A nanobody against the helical face of a histidine kinase

The starting design is a nanobody that lies across several helices of a histidine kinase from Alphaproteobacteria, possibly a single domain of that protein. All structures here are computed, and every binding outcome is a prediction drawn from them, not a measurement.

Target: MIDWARIAELQQDIGAEDFAELTALFLEEVEGVLDTLSDTARPEALAEQFHFLKGSALNIGFRRLAELCALAEHVAISGQPCGAPIARLRKAYAESKALFLSSEGRRALAG

Starting nanobody: EVQLVESGGGVVQPGGSLRLSCVASRIPYGIYNMAWYRQTPGNQRDWLATITGNGRTLYADSVKGRFTVSRDNAKNTVYLQMNSLRPEDTALYYCRDLGFDYWGQGTLVTVSS

Residues are numbered sequentially along each chain, not by an antibody scheme. In the binder's CDR1, Pro28 and Tyr29 rest against target His51, while Tyr32 and Asn33 reach target Phe52 and Phe26, respectively. CDR2 covers the target's Leu22, Leu25 and Phe26, offers backbone hydrogen bonds to its Glu29, and pairs Arg56 with its Glu28. In CDR3, Arg96 forms salt bridges with target Glu9 and Asp13, and Phe100 lies over target His51, Lys54, Gly55 and Leu58. Framework residues Tyr37 and Trp47 meet the target around Asp13 and Ile14.

Every replacement is in the binder, and each trial is built on and compared with the reference, the best design so far.

1. Leu58→Met. Predicted affinity increases. This CDR2 side chain keeps its contacts with target Asp18, Glu21 and Leu22 and now also reaches Leu25. Methionine is longer and unbranched, which probably lets it follow the helix surface more closely. The gain comes despite a lost hydrogen bond between binder Tyr32 and target Ser56. Met58 is carried forward.

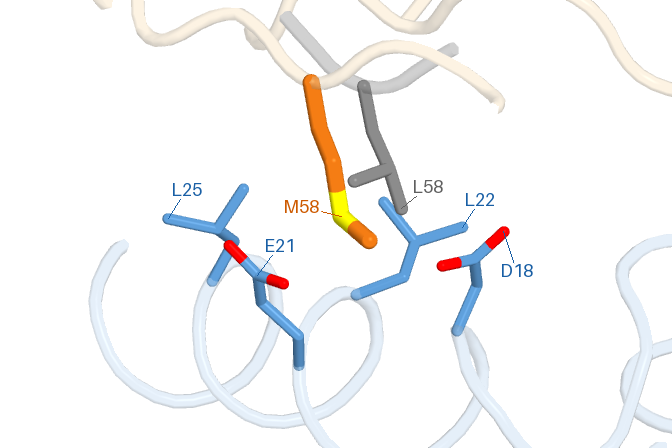
Leu58→Met beside target Asp18, Glu21, Leu22 and Leu25, with the old side chain gray, the new one orange and target residues blue. Here and below, any dashes link polar atoms that lie close in one sampled model; the text goes by what most predictions agree on, which may be fewer bonds.

2. Tyr29→Arg + Tyr32→Asp + Thr50→Gln. The design is far less likely to bind, by the model. The two tyrosines cover target Glu48, His51, Phe52 and Glu29 in the reference, and Thr50 touches Leu22 and Phe26. The variant cannot be placed reliably, so its contacts are unknown. Trading two rings for charges, one an acid near target Glu29, is a plausible cause.

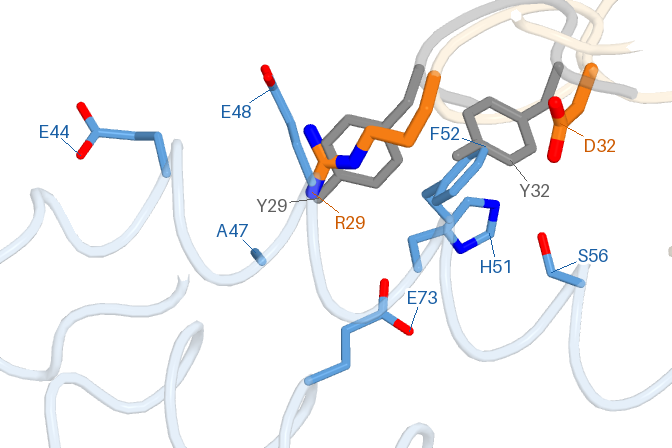
Tyr29→Arg and Tyr32→Asp, with target Glu48, His51, Phe52 and Ser56.

3. Tyr32→Leu + Gly53→Gln + Phe100→Leu. Predicted binding is greatly reduced. Leu32 meets target His51 and Gly55 instead of Glu29 and Phe52, and Gln53 turns to target Phe52 and Ser56. The backbone bonds from binder positions 53 and 54 to target Glu29 are gone. Leu100 only grazes target Leu58, where the phenyl ring covered a broad patch. The binder appears to have shifted, with no single replacement identifiable as the cause.

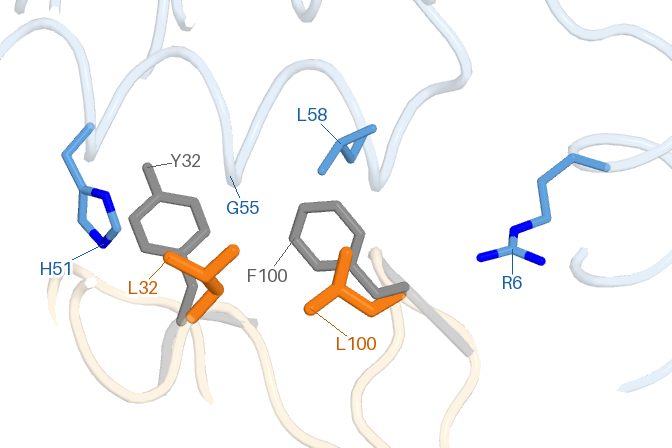
Tyr32→Leu and Phe100→Leu near target His51, Gly55 and Leu58, with the old binder laid onto the new pose.

4. Tyr29→Ala + Gly53→Ser + Gly99→Arg. Predicted affinity is much lower, and no trustworthy binding arrangement emerges. Alanine removes the ring that covered target Glu48, His51 and Phe52, while both glycines acquire side chains close to the target. Lost surface and crowding could each contribute.

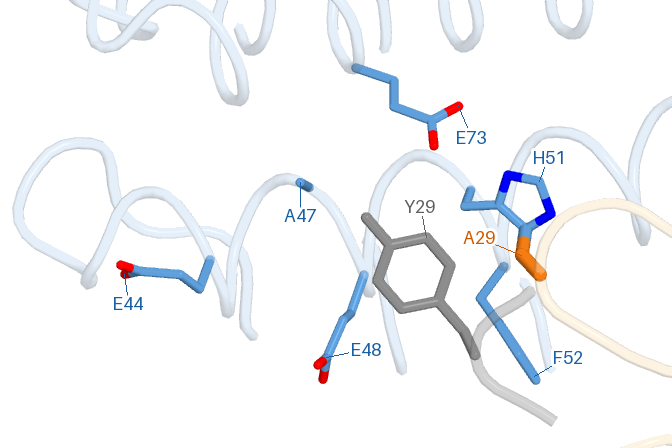
Tyr29→Ala, with target Glu48, His51 and Phe52.

5. Gly99→Ala. Predicted affinity decreases. Glycine only brushes target Gly55, Leu58 and Asn59. Alanine presses against Gly55, but the neighbouring binder Leu98 loses its contact with target Asn59. Even a methyl group seems enough to disturb the seating of CDR3.

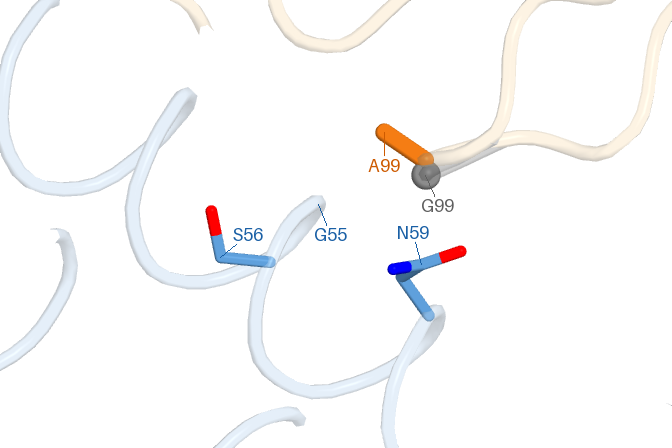
Gly99→Ala beside target Gly55, Ser56 and Asn59.

6. Tyr32→Gly + Gly53→Pro + Leu98→Ser. Predicted affinity falls steeply. Gly32 makes no lasting contact in place of the tyrosine's hold on target Glu29 and Phe52. Pro53 touches Phe52 but has no amide hydrogen to offer Glu29. Ser98 hydrogen-bonds to target Asn59 yet gives up the leucine's contact with Phe26. The new contacts probably repay little of the lost nonpolar surface and backbone bonding.

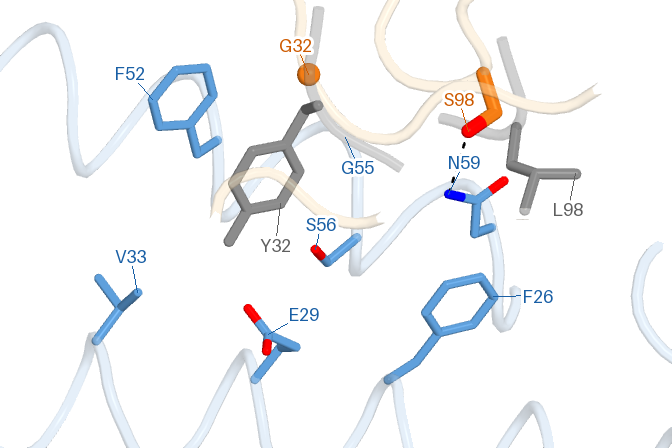
Leu98→Ser and Tyr32→Gly, with target Phe26, Glu29, Phe52 and Asn59.

7. Thr52→Ile + Arg56→Lys + Phe100→Tyr. The design is more likely to bind, by the model. Threonine touched only target Phe26, whereas isoleucine spans Leu25, Phe26 and Glu29, a largely nonpolar patch that suits it. Lys56 preserves the salt bridge to target Glu28. Tyr100 keeps a ring over target His51, Lys54 and Gly55 and adds hydrogen bonds to the side chain and backbone of His51. Positions 52 and 100 are the likely sources of the gain, though neither is isolated. All three replacements enter the reference.

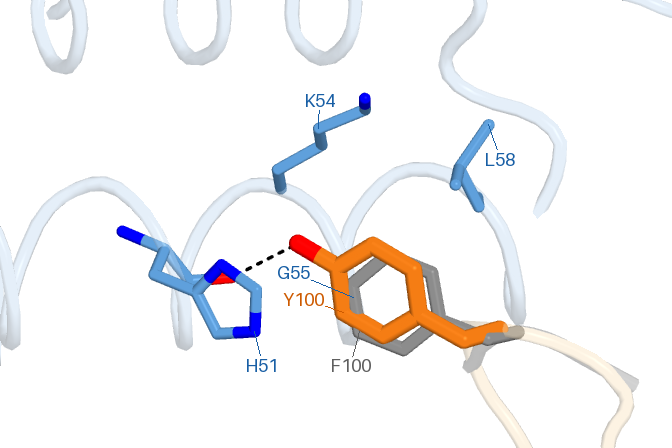
Phe100→Tyr against target His51, Lys54, Gly55 and Leu58.

8. Asn33→Gln + Ile52→Leu + Thr57→Ser. Predicted binding is improved. Asn33 touched target Phe26 and hydrogen-bonded to Ser56; the longer glutamine does both and also bonds to Glu29 and Asn59. Leu52 covers the same target residues as isoleucine, and Ser57 gives up only a faint contact with target Leu25. Binder Gly53 regains a backbone bond to target Glu29 that lapsed in trial 7, while binder Tyr32 lets go of that glutamate. The wider amide network is an attractive explanation, but the replacements are tested, and carried forward, together.

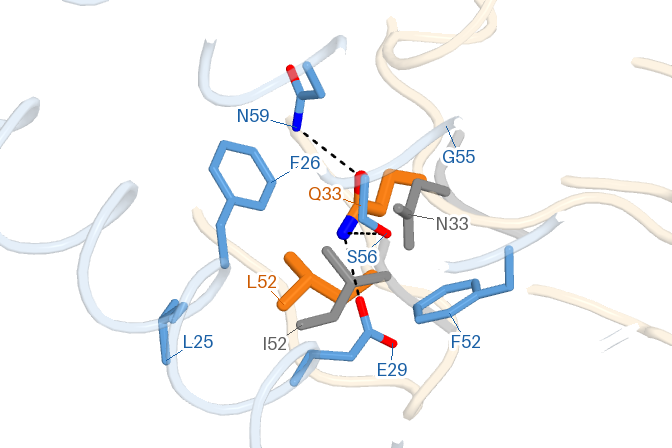
Asn33→Gln and Ile52→Leu among target Leu25, Phe26, Glu29, Ser56 and Asn59.

9. Tyr100→Arg. Predicted affinity is lower. Arginine still hydrogen-bonds to target His51, but loses the bond to its backbone and the ring's coverage of His51, Lys54, Gly55 and Leu58. Binder Pro28 also leaves His51. The site appears to need a broad ring as well as a donor, and a positive charge near target Lys54 may be unwelcome.

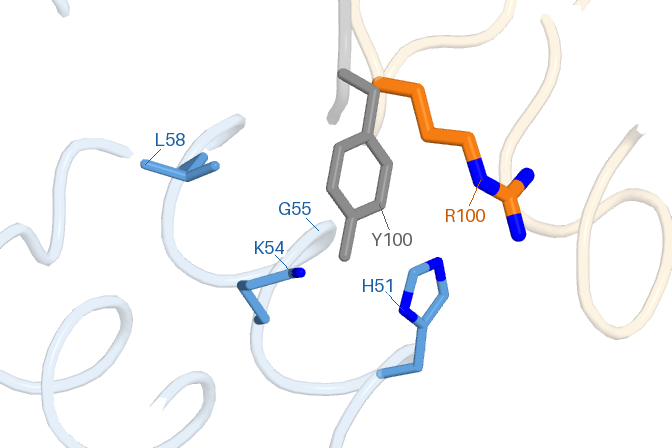
Tyr100→Arg beside target His51, Lys54, Gly55 and Leu58.

10. Met58→Asn. Predicted binding is reduced. The short amide hardly reaches target Asp18, Glu21 and Leu22, on which methionine rests. Despite the two acids, this site seems to reward nonpolar reach, consistent with the order methionine, leucine seen in trial 1.

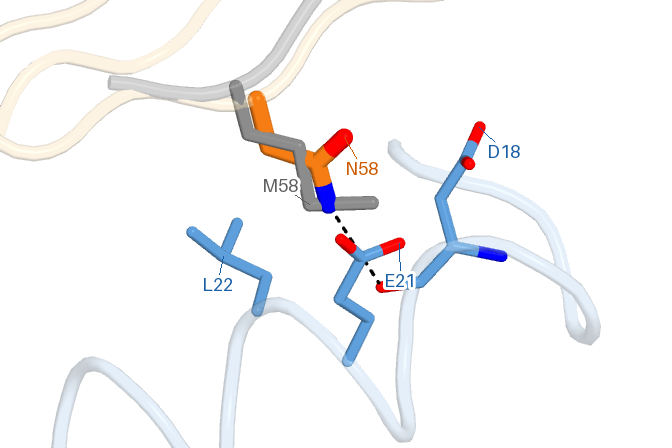
Met58→Asn near target Asp18, Glu21 and Leu22.

11. Gln33→Lys + Met58→Ile + Leu98→Met. Predicted affinity decreases sharply. Lys33 forms a salt bridge with target Glu29 but drops the glutamine's bond to Asn59. Ile58 no longer reaches target Asp18, and Met98 stays by target Asn59 but leaves Phe26, as does binder Thr50. The new ion pair does not offset the combined changes, perhaps because Phe26 is less well covered.

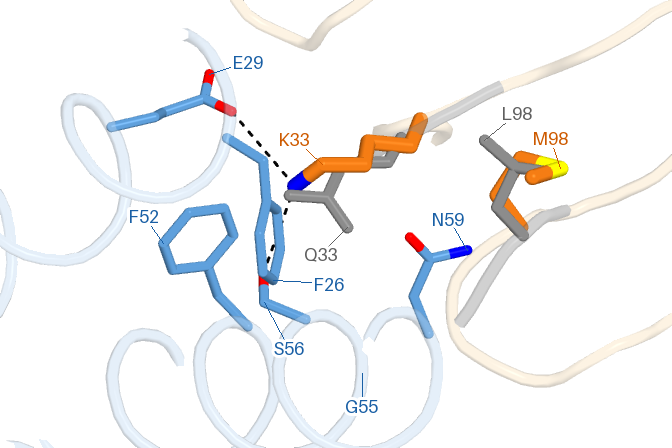
Gln33→Lys and Leu98→Met, with target Phe26, Glu29, Ser56 and Asn59.

12. Tyr29→Ser + Gly53→Phe + Gly99→Leu. By the model, binding is much less likely. Ser29 offers a hydrogen bond to target His51 where the ring spanned Ala47, Glu48 and His51. Phe53 retains the backbone bond to target Glu29 and adds contact with Phe52. Leu99 meets target Gly55, as alanine did in trial 5, and binder Gln33 loses its bond to target Asn59. The missing ring and crowding at position 99 are both suspects.

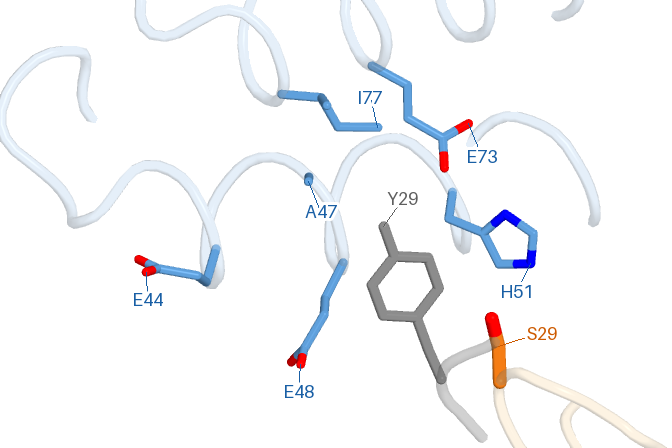
Tyr29→Ser, with target Ala47, Glu48 and His51.

13. Lys56→Ser. Predicted binding is essentially unchanged. The salt bridge to target Glu28 disappears, and serine merely skims Leu25. That ion pair apparently contributes little, perhaps because water serves both charges about as well. The reference keeps Lys56.

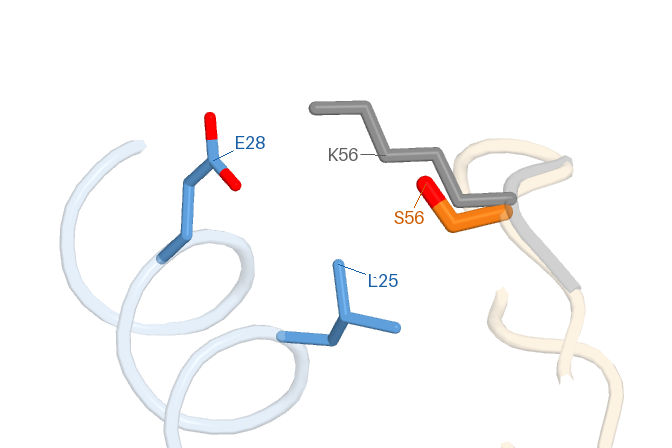
Lys56→Ser near target Leu25 and Glu28.

14. Pro28→Val + Leu52→Ile + Tyr100→Val. Predicted affinity is far lower. Neither valine holds a steady contact, so target His51 loses both the proline and the tyrosine. Binder Arg96 also loses its salt bridge to target Asp13. Ile52 keeps the leucine's partners, target Leu25, Phe26 and Glu29, and was part of the gain in trial 7, which makes the valines the likelier cause.

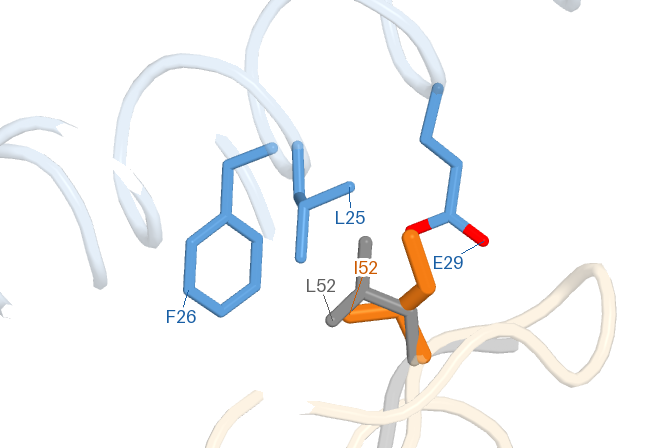
Leu52→Ile against target Leu25, Phe26 and Glu29.

15. Tyr29→Trp + Gln33→Arg + Leu98→Asn. Predicted binding is strongly reduced. Trp29 keeps target Glu48 and His51 and hydrogen-bonds to the latter, but loses Ala47, and binder Pro28 comes away from His51. Arg33 gains a salt bridge to target Glu29 and contact with Phe52 while giving up Asn59. Asn98 bonds to target Asn59 through its backbone but abandons Phe26. As in trial 11, a cation at 33 comes with thinner cover of Phe26, and the effects cannot be separated.

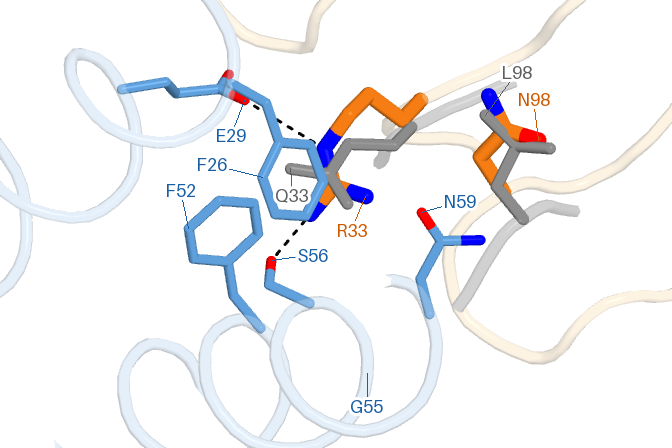
Gln33→Arg and Leu98→Asn among target Phe26, Glu29, Phe52, Ser56 and Asn59.

16. Asn54→Ser + Leu98→Trp + Tyr100→Asp. Predicted affinity drops markedly. Ser54 keeps the backbone bond to target Glu29 and adds another hydrogen bond to it. Trp98 extends beyond target Phe26 and Asn59 to Ile14 and Leu22. Asp100, however, makes no lasting contact, forfeiting the tyrosine's whole patch around target His51, which probably accounts for much of the loss.

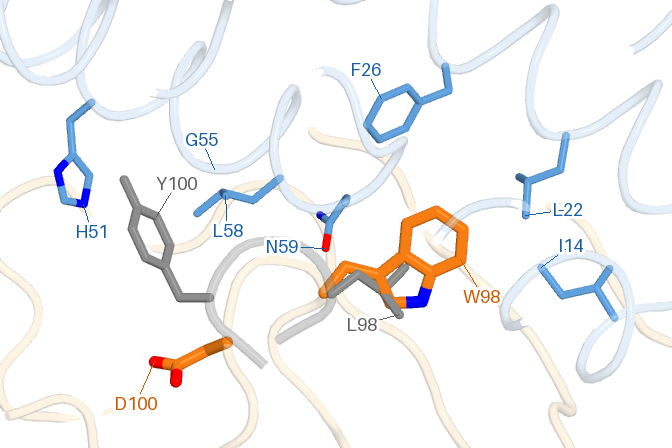
Leu98→Trp and Tyr100→Asp, with target Ile14, Leu22, Phe26, His51 and Asn59.

17. Leu98→Trp. The design is less likely to bind, by the model. The indole reaches target Leu10, Ile14 and Leu22 and keeps Asn59, but leaves Phe26. Binder Gln33, Thr50 and Leu52 lose contacts with target Asn59, Phe26 and Glu29, respectively, suggesting that the bulk unsettles its neighbours. The decline is milder than in trial 16, so the other replacements there probably added to the damage.

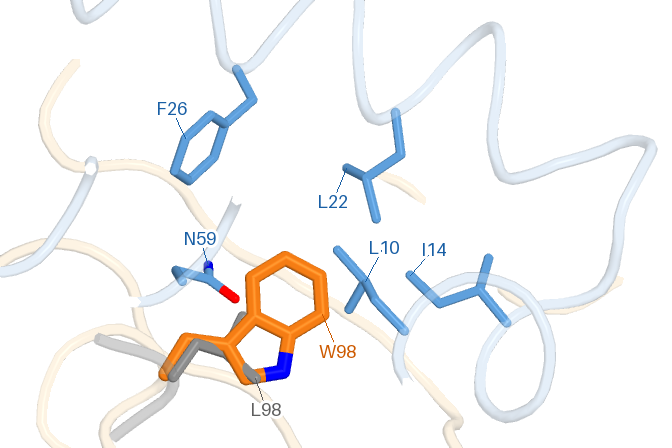
Leu98→Trp among target Leu10, Ile14, Leu22, Phe26 and Asn59.

The best design overall is that of trial 8, with a confidently modelled interface and much higher predicted affinity than the start. Its net replacements are Asn33→Gln + Thr52→Leu + Arg56→Lys + Thr57→Ser + Leu58→Met + Phe100→Tyr.

Final nanobody: EVQLVESGGGVVQPGGSLRLSCVASRIPYGIYQMAWYRQTPGNQRDWLATILGNGKSMYADSVKGRFTVSRDNAKNTVYLQMNSLRPEDTALYYCRDLGYDYWGQGTLVTVSS

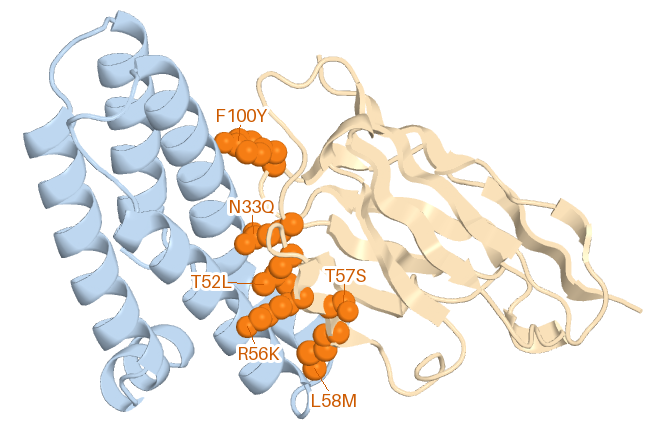
The final complex, with the target pale blue, the binder pale orange and side chains that differ from the start as orange spheres.

The predictions favor close nonpolar cover of the target's Leu22, Leu25 and Phe26: methionine at binder position 58, a branched aliphatic residue at 52 and leucine at 98. They favor an aromatic ring at 100, with tyrosine able to hydrogen-bond to target His51, and a neutral amide at 33 long enough to link target Glu29, Ser56 and Asn59. Glycine is preferred at 99. Tyr29, Tyr32 and Gly53 also seem worth keeping, although they are only ever replaced in combination. Binder Arg96, paired with target Glu9 and Asp13, is untested, while the salt bridge from position 56 appears dispensable.

The changes to avoid, by the model, are a short polar residue at 58, tryptophan at 98, added bulk at 99 and loss of the ring at 100. Although the target face is rich in acids, no design that adds a positive charge has higher predicted affinity.